User: The target is large ribosomal subunit protein uL18 from Desulfotalea psychrophila.

Target sequence: MAKTNLKTLARAKRISRIRKKISGTSERPRLRVFKSNKHIYAQIIDDASGKSLVAMSTVDKQFDLGDESGKTAAAKKVGVVLAERATAAGIKKVIFDRGGYIYHGRVKSLSEGAREGGLDF

Starting minibinder: QRLRETRERVRGFAEMVAQARAQGQVRQARTIYEDFQENYGDDPELVELFDRALAEADARLAQ

Folding the sequences together gives this model.
């Protein structure tokens, strides 16, 4: 029936408009953190599209701790550089998602670095 | 709830591997993969999730 095809098309268009509206209201994309014993990773994700807009980690080729040492200093640097990359991409406001980790240690340090680097959350 | 958080982390590793590969950063991708294996490689369910998530990320980046 032709009406079934029209309903399907209308639904797809409505879903697309809702996704754009969420992206418009999610001018605060999600900053997600995950970590291992050796590394910490952060992404800024647009949940409407599922795309990672910017990312940074201690594995990144451009990661350089300089004279500092330790995992919390490294996590803070990841946050700072992530914020710099976010700013270059036009992102200022985010929702911080601690990824099920306790807000402590490396996760806290990354958050502090991201704020110092200019992210608002 | 804990399973959901762990699954999201595993997907995060897969996405980072896919992105590094797509940018031609083979050593970075390998390091991320090895890190995933150290933390989750003993759980075949999470390894399978990683493999599916990696395939999905690769397909999305190919678009």
């Amino acid at each position: 029936m032709a009406k079934t095809n029209l309903k399907t098309l209308a639904r797809a268009k409505r879903i697309s408009r809702i996704r754009k509206k969420i992206s418009g209201t999610s001018e605060r994309p999600r900053l997600r953190v995950f970590k291992s014993n050796k590394h910490i990773y952060a992404q800024i994700i647009d949940d409407a599209s599922g795309k990672s807009l910017v990312a940074m980690s201690t594995v990144d080729k451009q990661f350089d701790l300089g004279d500092e040492s330790g995992k919390t200093a490294a996590a803070k640097k990841v946050g700072v550089v992530l914020a710099e990359r976010a700013t270059a991409a036009g992102i200022k406001k985010v929702i911080f998602d601690r990824g099920g980790y306790i807000y402590h240690g490396r996760v806290k340090s990354l958050s502090e670095g991201a704020r110092e680097g200019g992210l608002d959350f | 709830q804990r399973l959901r958080e762990t699954r999201e982390r595993v997907r995060g590793f897969a996405e980072m591997v896919a992105q590094a590969r797509a940018q031609g950063q083979v050593r970075q991708a390998r390091t991320i993969y090895e890190d995933f294996q150290e933390n989750y490689g003993d759980d075949p369910e999470l390894v399978e999730l990683f493999d599916r998530a990696l395939a999905e990320a690769d397909a999305r980046l190919a678009q």

Expert: Every structure and effect on binding here is computed, not measured.

User: How do G12V and R60Y rate as changes to the binder?

Expert: Most likely harmful to predicted binding. In helix 1, Val12 presses against target Arg32 and Phe34, which glycine only grazes. In helix 3, Tyr60 hydrogen-bonds to target Ser49's backbone. Meanwhile, binder Glu8 loses its salt bridge to target Arg30. Valine may crowd its neighbours, but either swap could be responsible.

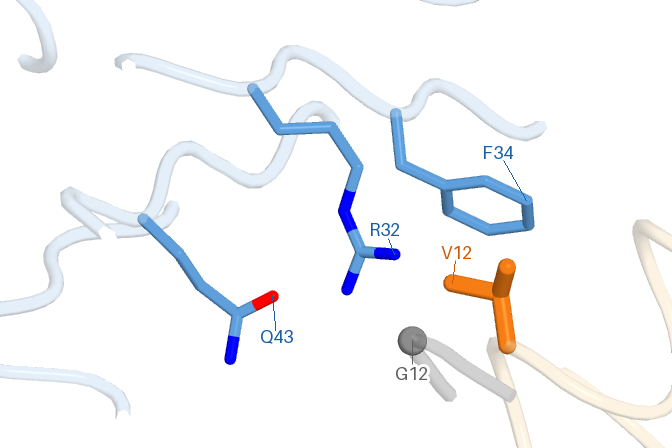
G12V beside target Arg32, Phe34 and Gln43, with the old side chain gray, the new one orange and target residues blue. These views use one predicted model apiece and draw its polar contacts as dashes; the discussion ignores those that don't recur across predictions.

User: Is Q28T likely to reinforce the interaction?

Expert: No, the prediction is about the same, so Gln28 stays. This helix 2 glutamine lies against target Val59 and Asp60 and hydrogen-bonds to the Lys61 backbone. The shorter threonine only skims that loop. A new hydrogen bond from binder Arg60 to target Gly50 may compensate.

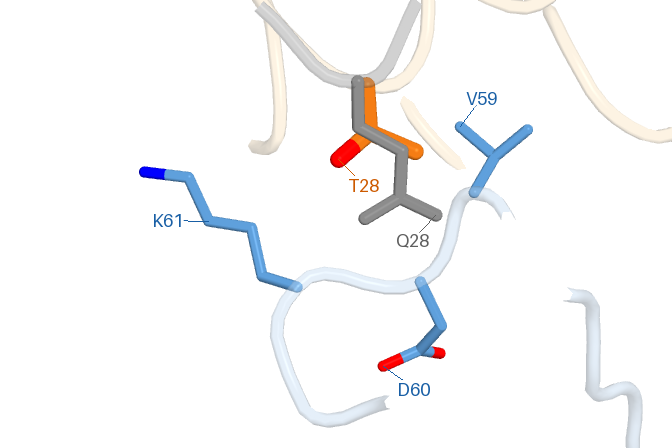
Q28T beside target Val59, Asp60 and Lys61.

User: Would a design with M16I and D35W outcompete the best design so far?

Expert: No, it is predicted to lose. Binder Met16 rests on target Phe34, Tyr41 and Gln43, while binder Asp35 hydrogen-bonds to target Ser36 and Tyr41. After the swaps, those bonds are gone and the binder sits differently, with Ile16 toward target His39 and Trp35 by target Met56. The branched or bulkier replacements may not fit the original arrangement.

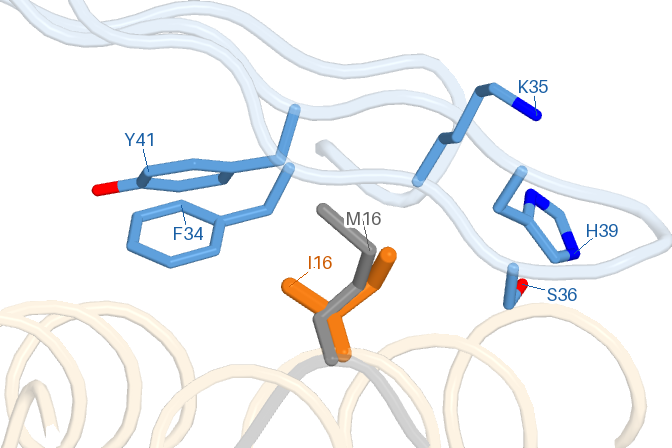
M16I near target Phe34, His39 and Tyr41, with the old binder laid onto the new pose.

User: How would you rate T31W with R60Y?

Expert: Harmful, according to the prediction. In helix 2, Trp31 meets target Val59 just as threonine does, finding no new partner for its large ring. Binder Tyr60 leans on target Lys51, and binder Glu38 loses its salt bridge to target Lys38. Both designs with R60Y fare worse, though neither isolates it.

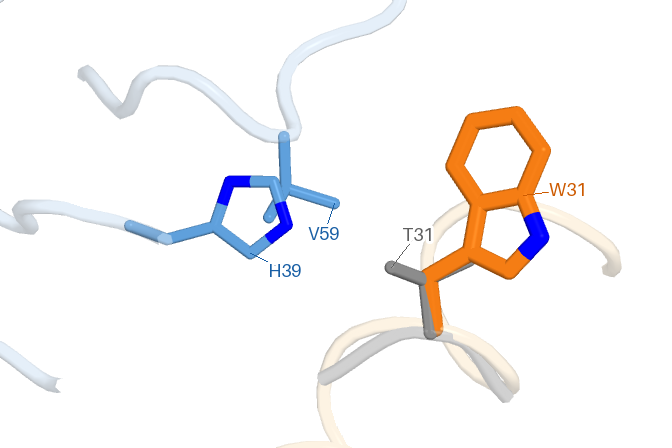
T31W beside target His39 and Val59.

User: Are E38R and R60E likely to strengthen the interaction?

Expert: No, predicted binding is left much as it is, and the starting design stands. Reversing the charge at binder position 38 removes the salt bridge to target Lys38, and neither new residue keeps in contact with the target. The binder also docks differently. These contacts do not explain the even result.

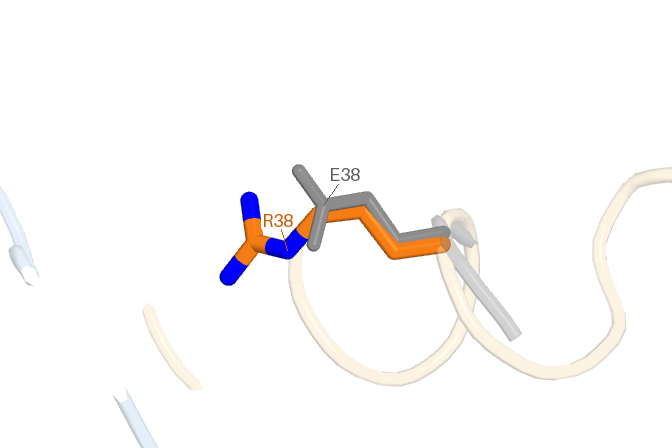
E38R, with the old binder laid onto the new pose.

User: Would E15Q outcompete the best design so far?

Expert: Plausibly yes, by a slight predicted margin, so it is carried forward. In helix 1, Gln15 keeps glutamate's hydrogen bond to target Gln43 and adds another to target Gly50's backbone. An amide can donate hydrogen bonds as well as accept them, which may suit this spot better than a carboxylate.

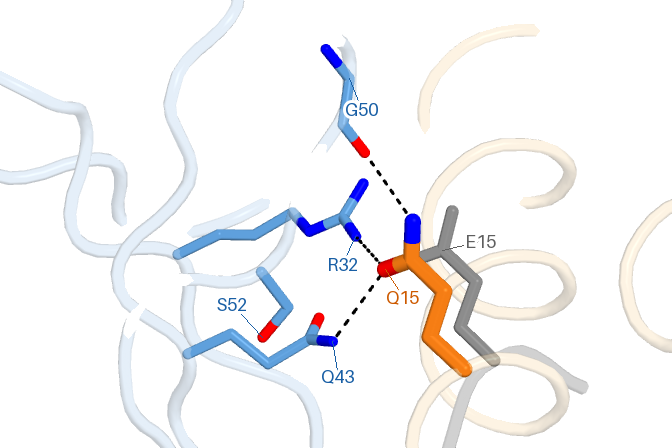
E15Q among target Arg32, Gln43, Gly50 and Ser52.

User: How do F13M and Q37L rate?

Expert: Most likely harmful to modelled binding, so both are dropped. Binder Met13 still touches target Phe34 and Tyr41, while binder position 37 has no lasting target contact before or after. Phenylalanine's ring probably fits those aromatic residues better than a flexible methionine, although Q37L may contribute to the loss.

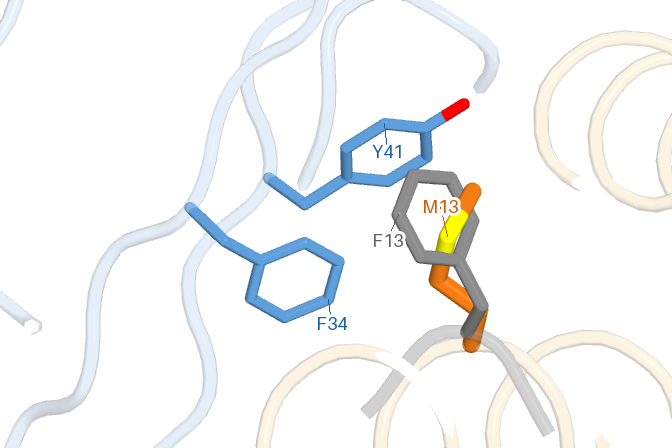
F13M beside target Phe34 and Tyr41.

User: Is the interaction likely to be reinforced by M16H and A22F?

Expert: Yes, slightly, in the prediction, and both join Gln15. Binder Met16 lies against target Tyr41, Gln43 and Ala55. His16 instead sets its ring against target Phe34 and Tyr41 and hydrogen-bonds to the Ala42 backbone, although binder Gln15 loses its bond to target Gly50. Phe22, further along helix 1, makes no consistent target contact. Histidine's mix of packing and polarity is the likelier cause, but the swaps are not separated.

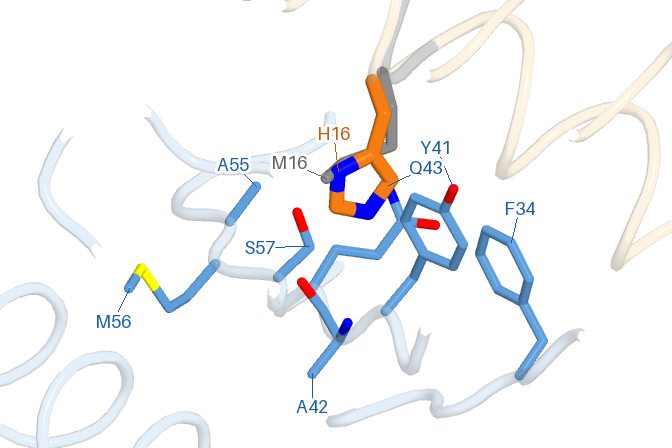
M16H among target Phe34, Tyr41, Ala42, Gln43 and Ala55.

User: Would adding R9D and Q19L beat the best design so far?

Expert: Yes, it is predicted to, and both are kept. Binder Arg9 contacts target Phe34 and hydrogen-bonds to Tyr101 and the Gly99 backbone. Asp9 gives up Gly99, retains the other partners and forms a salt bridge with target Arg32, which binder Glu5 now also engages. Binder Leu19 merely brushes target Ala55. Placing an acid beside the positive Arg32 plausibly explains the gain, though leucine may share the credit.

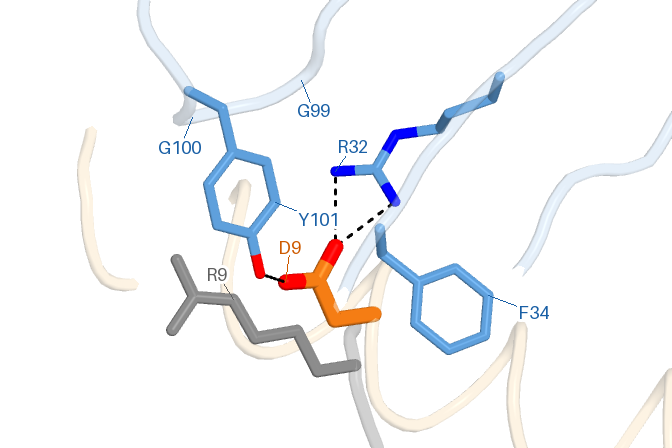
R9D among target Arg32, Phe34, Gly99 and Tyr101.

User: How does E5Q rate as a modification?

Expert: Neutral, by prediction, so Glu5 stays. This helix 1 glutamate pairs with target Arg32 but also sits near the negative target Asp97. Glutamine gives up both attraction and repulsion, which may roughly cancel, and settles against target Gly100 and Tyr101.

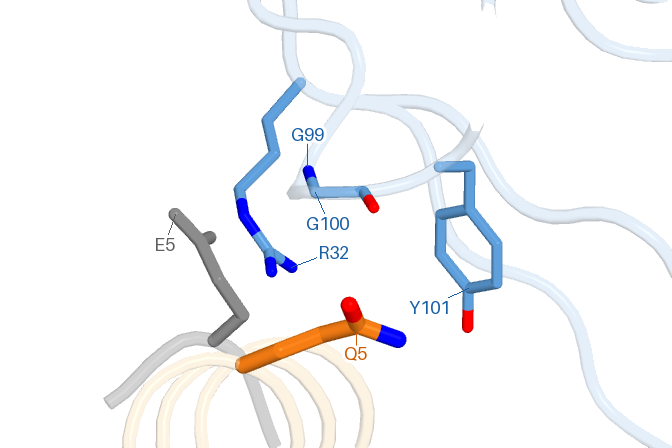
E5Q near target Arg32, Gly99, Gly100 and Tyr101.

User: Are Q25D and I32L likely to reinforce the interaction?

Expert: No, they are expected to undermine it. In the binder's loop, Asp25 loses glutamine's faint contact with target Lys61. In helix 2, Leu32 meets target Tyr41 and Val59, as isoleucine does. Its different branching may fit less well, but the contacts leave the cause unclear.

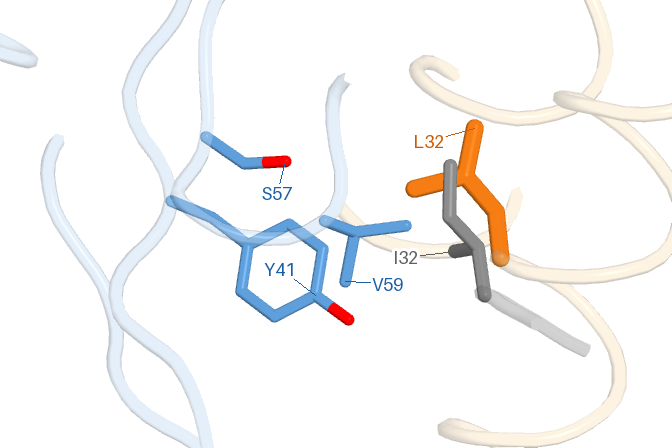
I32L beside target Tyr41, Ser57 and Val59.

User: Would E5Q with R27E outcompete the best design so far?

Expert: Plausibly not; they are evenly matched in the prediction, so neither swap is kept. Binder Gln5 again leaves target Arg32 and rests on Gly100 and Tyr101. Binder position 27 has no stable target partner with either charge, which may be why the reversal is tolerated.

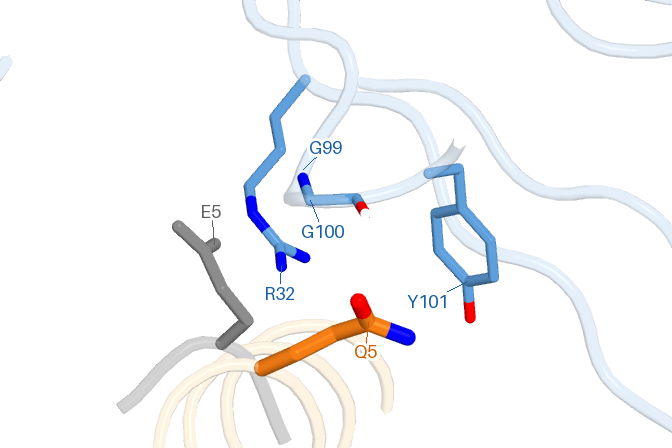
E5Q beside target Arg32, Gly100 and Tyr101.

User: How would you rate I32V with E45D?

Expert: Most likely neutral for computed binding, and the best design so far is unchanged. Binder Val32 still reaches target Tyr41 and Val59, while position 45 in helix 3 stays out of the interface. Valine shares isoleucine's branching near the backbone, which might explain why this design holds level while the one with leucine falls.

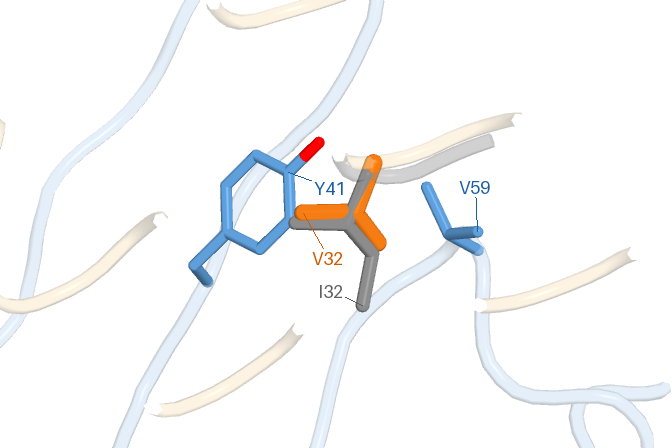
I32V beside target Tyr41 and Val59.

User: Is the interaction likely to be strengthened by E5Q with T6I?

Expert: No, it is predicted to weaken. Binder Gln5 leaves target Arg32 and touches Ile15 and Gly99, while binder Ile6 reaches target Thr8, a contact threonine lacks. Binder Glu8 loses its salt bridge to target Arg30, but that also happens with E5Q alone. Since that design is neutral, T6I or the combination is implicated, perhaps by drawing the start of helix 1 toward another patch.

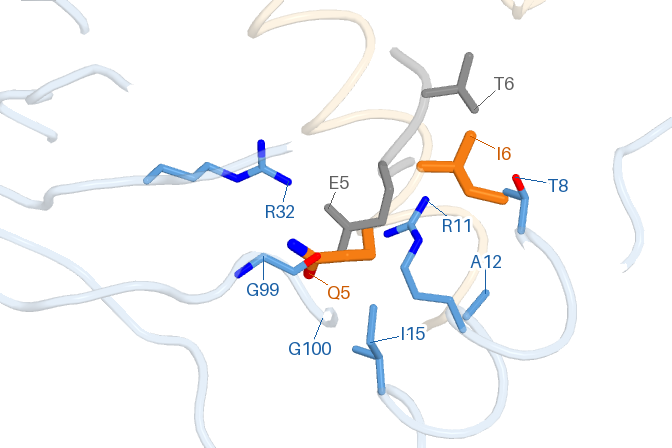
E5Q and T6I near target Thr8, Ile15, Arg32 and Gly99.

User: Which design is best overall?

Expert: The one carrying R9D, E15Q, M16H, Q19L and A22F. It is predicted to bind far better than the start, with a confidently modelled interface.

Final sequence: QRLRETREDVRGFAQHVALARFQGQVRQARTIYEDFQENYGDDPELVELFDRALAEADARLAQ

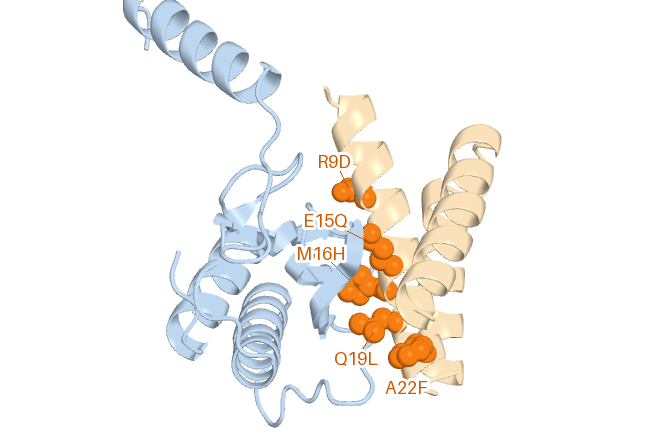
The whole final complex, with the target pale blue, the binder pale orange and side chains that differ from the start as orange spheres.

User: What does this target want from a binder?

Expert: The predictions favor acids early in helix 1. Binder Glu5, Glu8 and Asp9 gather around target Arg32, with Glu8 also reaching target Arg30, although position 5 tolerates glutamine. At the centre, they favor rings, binder Phe13 and His16, against target Phe34 and Tyr41. The histidine also bonds to target Ala42's backbone, and an amide at binder position 15 suits target Gln43.

On helix 2, they favor compact branched side chains against target Val59: threonine at 31 and isoleucine or valine at 32. Binder Asp35 supplies hydrogen bonds to target Ser36 and Tyr41. Binder Gln28, Glu38 and Arg60 add polar contacts that appear more replaceable.

The predictions disfavor G12V with R60Y, T31W with R60Y, M16I with D35W, F13M with Q37L, Q25D with I32L, and E5Q with T6I. Because these come in pairs, individual blame is uncertain, but they suggest avoiding extra bulk at binder positions 12, 31 and 35 and preserving the fit against the target's aromatic patch.